Side-chain preferences of a minibinder against an MXAN-0049 immunity protein domain

A surface that mixes nonpolar side chains with charged groups and exposed backbone poses a chemical problem: a binder must displace water from it while compensating the polar atoms it covers. The site considered here, on the Immunity MXAN-0049 protein domain-containing protein from Enterobacteriaceae, was of this kind.

Target sequence: MYYRVTETYDDDLYTDATVINMEDVMSFRVTIPQKLGNSFPLLHLKLDSDLRPNDYFKSGPFVIVSSKMKAILESFNAEYEFFDVVITSDKTTYPKGDYFFAHLLCAIDFINKKQSIYKPYDSNDAFIEKVEKLIINERTLHGSPVAMLKNCFENITIYQDKLVEKLIKESVLGIEYEKLTSEI

Starting 63-residue minibinder: MSEFIKKLKELVDKGDNITEAELDAVLEVYGLTVDLKELEEGLSEDYKKYIKFLIEQLRKEAQ

Computed backbone of the complex, before any changes:
Amino acid sequence: MYYRVTETYDDDLYTDATVINMEDVMSFRVTIPQKLGNSFPLLHLKLDSDLRPNDYFKSGPFVIVSSKMKAILESFNAEYEFFDVVITSDKTTYPKGDYFFAHLLCAIDFINKKQSIYKPYDSNDAFIEKVEKLIINERTLHGSPVAMLKNCFENITIYQDKLVEKLIKESVLGIEYEKLTSEI
Amino acid sequence: MSEFIKKLKELVDKGDNITEAELDAVLEVYGLTVDLKELEEGLSEDYKKYIKFLIEQLRKEAQ
């Protein structure tokens, strides 16, 4: 059983941050599920408010997770690289170790194209532009705790139900969950 | 013509003469993904900077 995960846009919970050192990091292919490696530099973020950041949020192309969420992801052997982040606001600094850039390494073609409703990007059906109704082939995931949809320009990331249950139990903030249907 | 590419171009190209073909190459070659909600409601400035940088790299490699 899987859920699609997205960042919350609830006005009371929203985390809005800006990358201060974009020129240091933008030469890396941060949206590809391939290792970035040890040369990835320290990522620097600035918050737009003095409120504590969510446990999960996005800053441009970067997914940021708290140390609490990182530990949960690691306990499920989720295929991530984690990179150091420093987050500042006008009044507070969150040093290395409080938050991480979580770079997902797992991409799977888990979509059931026969039962899903999607817009192909190209005539060969090699790439998907967007998915209107997502039905998944759960067997293709082989019990992977986390995966992004391969060959899709819309970012679609899914989490296994046991991982979602742990995140909810631990009160991880900032994630929206949509329960998915598997192939019949 | 893809509506995805047209929307992305409108959000990113502020006089830089970015072409739809360049954006297509960024998507297919560099593996760019985008949240559909951000495409519909507006990309962050950091995301726009990232996409512009990928276009610049594509242009340098074509020379």
């Amino acid at each position: 059983m899987y859920y699609r995960v997205t960042e919350t846009y609830d006005d009371d919970l929203y985390t809005d941050a800006t990358v201060i050192n974009m020129e240091d990091v933008m030469s890396f292919r941060v949206t590809i599920p391939q290792k970035l490696g040890n040369s990835f530099p320290l990522l620097h973020l600035k918050l737009d408010s003095d409120l504590r950041p969510n446990d999960y949020f996005k800053s441009g192309p970067f997914v940021i997770v708290s140390s609490k969420m990182k530990a949960i992801l690691e306990s499920f052997n989720a295929e991530y690289e984690f990179f150091d982040v420093v987050i500042t606001s006008d009044k507070t600094t969150y040093p290395k170790g409080d938050y991480f850039f979580a770079h997902l390494l797992c991409a799977i073609d888990f979509i059931n194209k026969k039962q899903s409703i999607y817009k192909p990007y190209d005539s060969n059906d090699a790439f998907i532009e967007k998915v209107e109704k997502l039905i998944i082939n759960e067997r293709t995931l082989h019990g992977s705790p986390v995966a992004m949809l391969k060959n899709c320009f819309e970012n679609i990331t899914i989490y296994q139900d046991k991982l979602v249950e742990k995140l909810i139990k631990e009160s991880v903030l900032g994630i929206e969950y949509e329960k998915l249907t598997s192939e019949i | 013509m893809s509506e995805f590419i047209k929307k992305l171009k409108e959000l990113v190209d502020k006089g830089d003469n970015i072409t739809e073909a360049e954006l297509d190459a960024v998507l297919e070659v560099y593996g760019l993904t985008v949240d559909l909600k951000e495409l519909e409601e507006g990309l962050s400035e950091d995301y726009k900077k990232y996409i512009k940088f990928l276009i610049e790299q594509l242009r340098k490699e074509a020379q």

All structures were modelled, and every outcome was a prediction drawn from the computed interface rather than a measurement. Each variant was made from, and compared with, the best design so far, called the incumbent.

Mutation of D to F at position 46, in the binder's fourth helix, was predicted to be deleterious. The aspartate had rested against target T18 and V19 and hydrogen-bonded to the V19 backbone. Phenylalanine is much larger and its side chain cannot form that bond, a plausible cause of the loss, although the variant could not be placed reliably on the target. The starting design remained the incumbent.

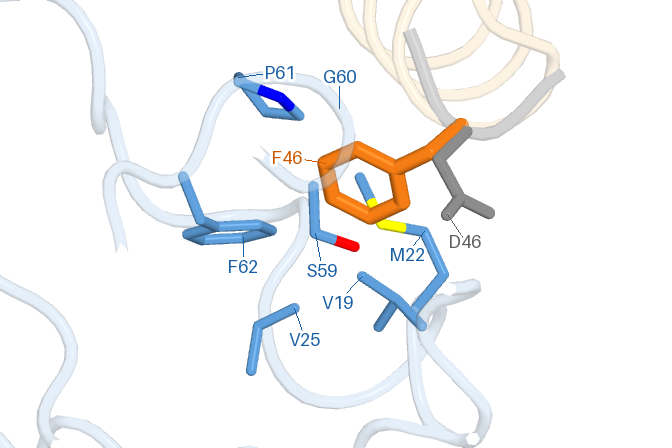
D to F at position 46, overlaid on the earlier pose, with the old side chain gray, the new one orange and target residues, including V19, M22 and S59, blue. Here and below, any dashes link polar atoms that lie close in one sampled model; the discussion ignores those that don't recur across predictions.

Changing G to L at position 31, in the loop after the second helix, was predicted to be strongly deleterious. The glycine backbone had hydrogen-bonded to target T31, whereas the leucine variant had no dependable binding geometry. The loop may have needed the small size or backbone freedom of glycine, which was retained.

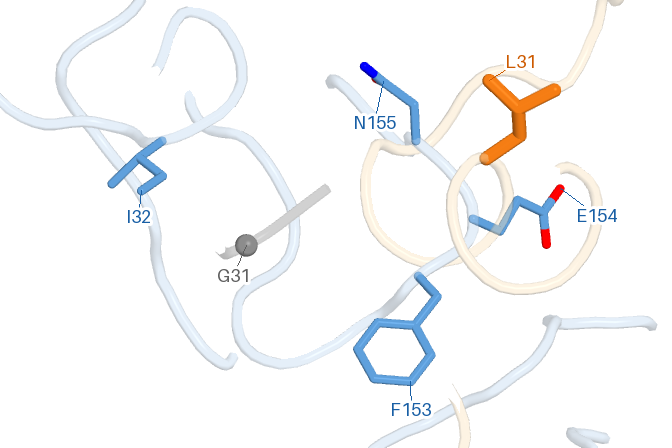
G to L at position 31, overlaid on the earlier pose beside target I32, F153, E154 and N155.

In the second helix, E to I at position 28 was predicted to be beneficial. Glutamate had packed only against target F127, while isoleucine also reached Y121 and F153. A branched hydrocarbon probably suited this aromatic cluster better than a carboxylate, which is costly to remove from water. This variant became the incumbent.

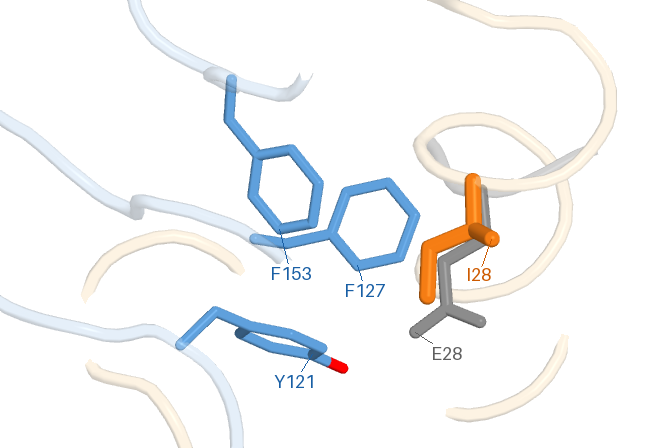
E to I at position 28, with target Y121, F127 and F153.

The variant carrying F to H at position 53, in the fourth helix, was predicted to be neutral. Phenylalanine had lain against target M26 and S27, and histidine kept only the M26 contact. The site thus appeared to tolerate a smaller, more polar ring, but the mutation was not carried forward.

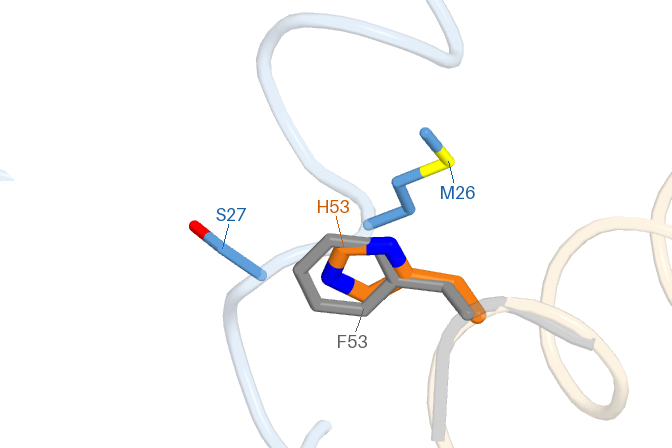
F to H at position 53, with target M26 and S27.

Mutation of T to V at position 33, in the loop between the second and third helices, was predicted to be beneficial. Threonine had touched and hydrogen-bonded to target N155. Valine gave up that bond but packed against target T31, M148 and N155, and its backbone bonded to T31. Elsewhere, binder D35 and D46 gained hydrogen bonds to target N155 and S59, respectively. Exchanging a hydroxyl for a methyl probably seated the loop better beside the nonpolar methionine. The new incumbent carried I28 and V33.

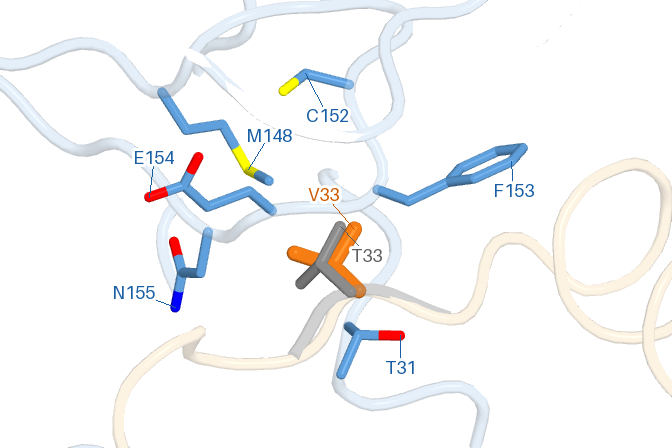
T to V at position 33, with target residues including T31, M148 and N155.

At position 30, in the second helix, Y to H was predicted to be deleterious. Tyrosine had packed against target R29, and histidine did likewise while adding a hydrogen bond to it; binder L27 also gained contact with target Y121. The contacts alone did not explain the decline, though the new bond may not have repaid the cost of desolvating histidine. Tyrosine stayed.

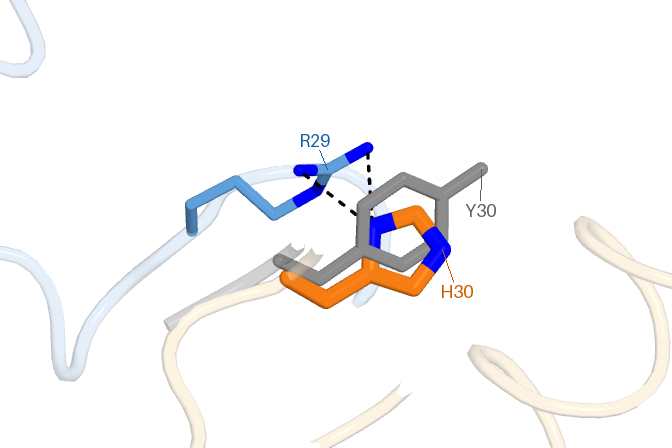
Y to H at position 30, with target R29.

Changing L to E at position 54, in the fourth helix, was predicted to be strongly deleterious. Leucine's packing against target R29 was replaced by a salt bridge to the same residue. Arginine offers a hydrocarbon stem as well as a charged tip, and covering its surface was apparently worth more here than pairing with its charge. The incumbent was unchanged.

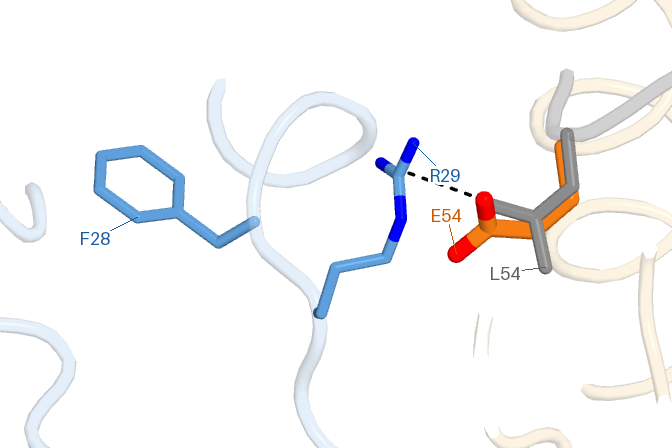
L to E at position 54, with target F28 and R29.

A variant combining V to P at position 34, in the loop, with K to R at position 37, in the third helix, was predicted to be strongly deleterious. The valine backbone had hydrogen-bonded to the backbones of target F153 and N155, whereas proline merely leaned on F153. Arginine, like lysine, packed against target Y9. Binder V33 also lost its backbone bond to target T31, and binder S2 and D35 lost packing against target Y121 and K58, respectively. Proline lacks an amide hydrogen and constrains the chain, making it the likelier cause, but the mutations were not separated. Neither was kept.

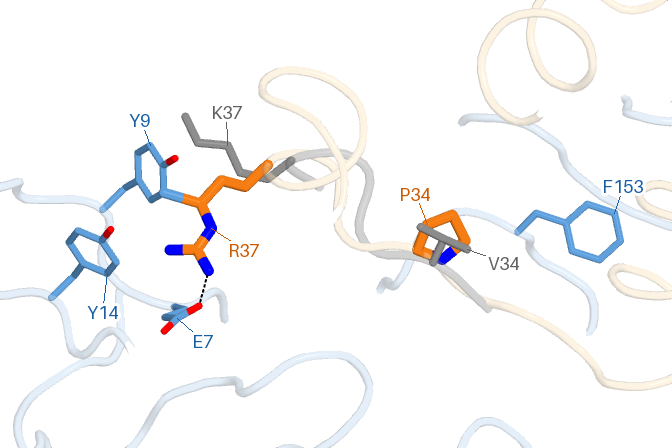
V to P at position 34 and K to R at position 37, with target E7, Y9, Y14 and F153.

In the fourth helix, Y to F at position 47 was predicted to be neutral. Both rings lay against target G60 and P61, suggesting that the tyrosine hydroxyl contributed little. The hydrogen bonds from binder V33 to target T31 and from binder D46 to target S59 disappeared without evident net cost. The incumbent stood.

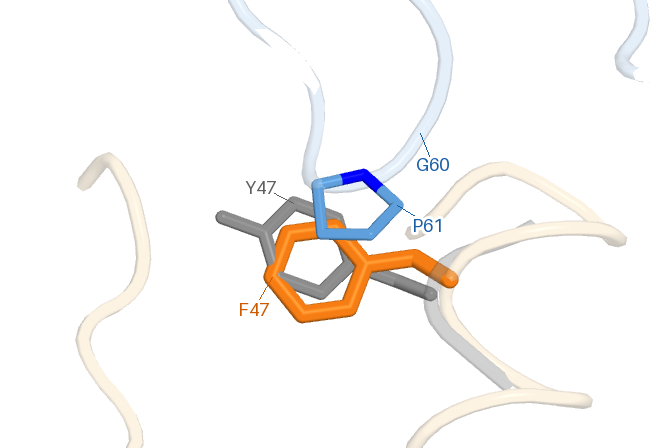
Y to F at position 47, with target G60 and P61.

Together, D to E at position 24, in the second helix, and Y to M at position 47 were predicted to be beneficial. Glutamate preserved aspartate's hydrogen bond and packing with target Y121, while methionine touched target P61 but not G60. Binder V33 lost its backbone bond to target T31, and binder D35 and K49 lost packing against target K58 and M22, respectively. These contacts did not account for the gain. The longer reach of glutamate or the flexibility of methionine may have eased the fit, but neither could be credited alone. Both joined I28 and V33 in the incumbent.

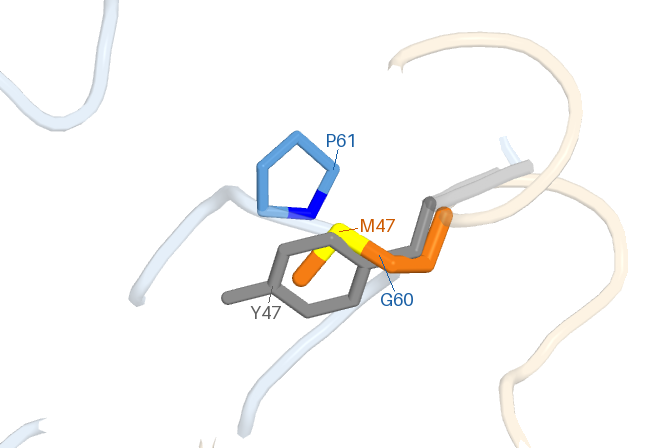
Y to M at position 47, with target G60 and P61.

Mutation of F to N at position 4, in the first helix, was predicted to be strongly deleterious. Phenylalanine had packed against target E129 and F153. Asparagine stayed against E129 and formed hydrogen bonds with it, but no longer reached F153. Binder E3 gained a backbone bond to target E129, while binder L36 lost contact with target E154. The added polar interactions seemed a poor substitute for aromatic packing, and the variant was discarded.

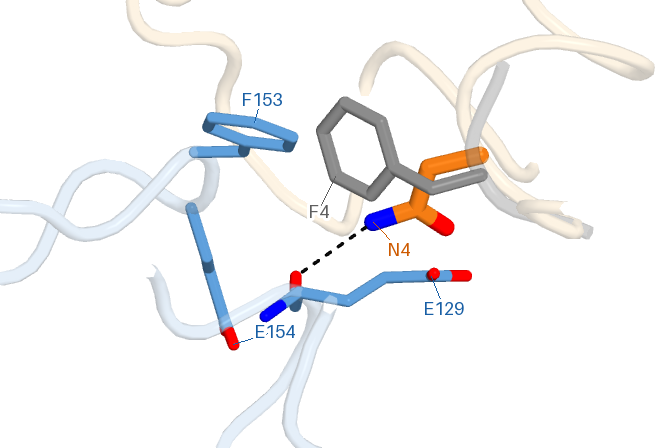
F to N at position 4, with target E129, F153 and E154.

Near the end of the fourth helix, E to W at position 61 was predicted to be strongly deleterious. Glutamate had only grazed target R29, and tryptophan found no persistent partner. Binder F4 gained a backbone bond to target E129, but binder V33 and D46 lost packing against target T31 and T18, respectively. Local contacts offered little explanation; a shifted pose or lost long-range attraction to the arginine were possibilities. Glutamate was retained.

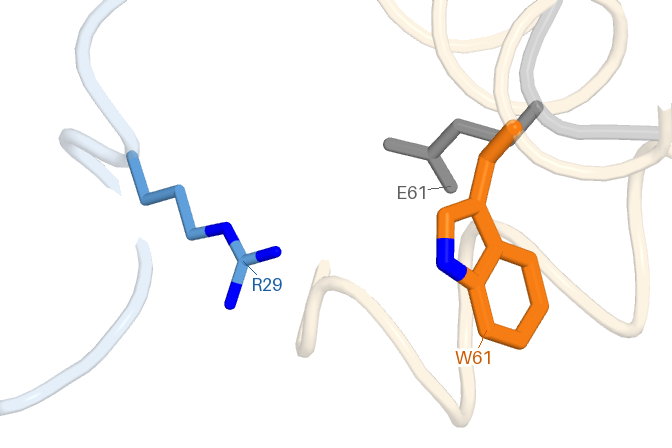
E to W at position 61, with target R29.

The variant with Y to V at position 30 was predicted to be neutral. Valine still packed against target R29, although binder G31 lost its bond to target T31, and binder V33 and D46 lost packing against target T31 and T18, respectively. Taken with the histidine result, this suggested that nonpolar surface mattered more here than a ring or a hydrogen bond. The incumbent kept tyrosine.

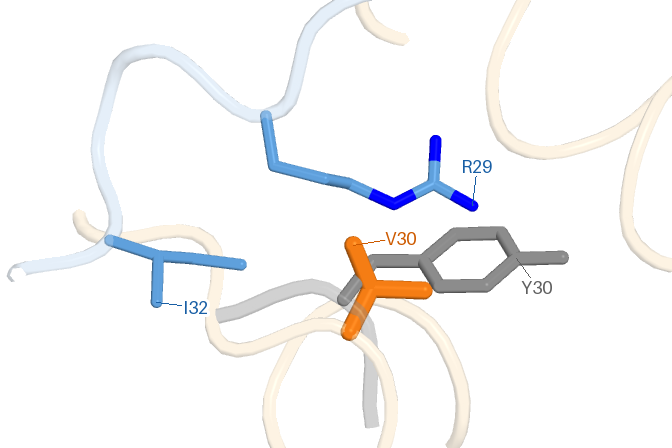
Y to V at position 30, with target R29 and I32.

Pairing D to E at position 35, in the loop, with D to N at position 46 was predicted to be deleterious. Glutamate kept the salt bridge to target K58 and the hydrogen bond to target N155, and added packing against the latter. Asparagine kept the contacts with target T18 and V19 and added hydrogen bonds to S59 and the A17 backbone. The richer contacts left the decline unexplained. Both replacements tried at position 46 removed a negative charge, but the longer side chain at position 35 could equally have been responsible here. Neither mutation was adopted.

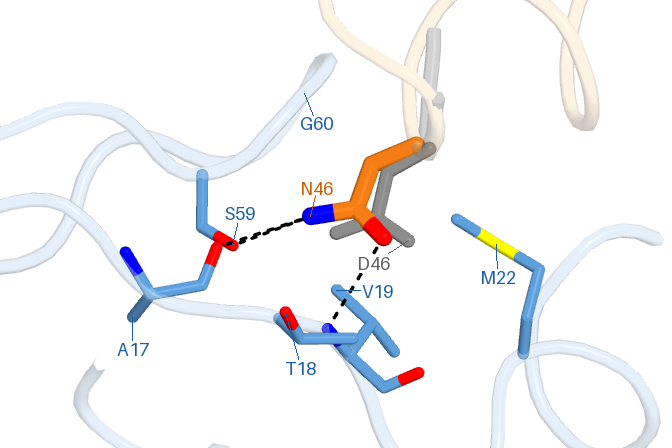
D to N at position 46, with target residues including A17, T18, V19 and S59.

Changing F to R at position 4 was predicted to be deleterious. Arginine preserved packing against target E129 and F153, extended it to E154 and hydrogen-bonded to E129, as did the backbone of binder E3. Its long stem may have partly replaced the ring against target F153, consistent with a milder penalty than that of asparagine. Phenylalanine remained.

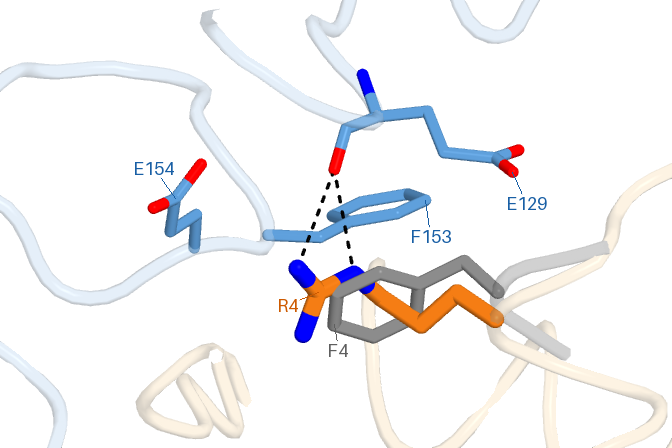
F to R at position 4, with target E129, F153 and E154.

The best design overall differed from the start by carrying E24, I28, V33 and M47. It was predicted to be far better than the starting design, and its interface was modelled with confidence.

Final sequence: MSEFIKKLKELVDKGDNITEAELEAVLIVYGLVVDLKELEEGLSEDMKKYIKFLIEQLRKEAQ

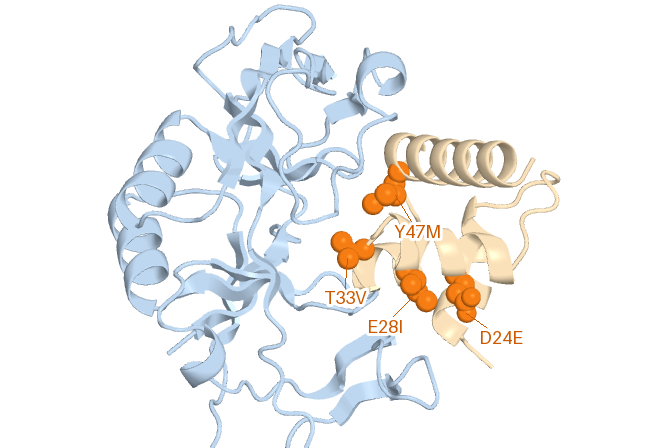
The whole final complex, with the target pale blue, the binder pale orange and side chains that differ from the start as orange spheres.

Overall, the predictions favored nonpolar cover for the target's aromatic residues Y121, F127 and F153, with phenylalanine at binder position 4 and isoleucine at 28. In the binder's loop, they favored glycine at 31, a small branched hydrocarbon at 33 and, probably, a residue at 34 able to pair with the target backbone. Aspartate was preferred at binder position 46 and leucine over glutamate at 54, while E24 and M47 were favored as a pair. Binder Y50 packed against target M22, M26, V30 and P61 and bonded to the target backbone, but was never varied. Binder positions 30 and 53 tolerated valine and histidine, respectively. The predictions argued against bulky replacements at binder positions 31, 46 and 61, and against trading nonpolar surface at 4, 30 or 54 for a hydrogen bond or salt bridge, even beside a charged target residue.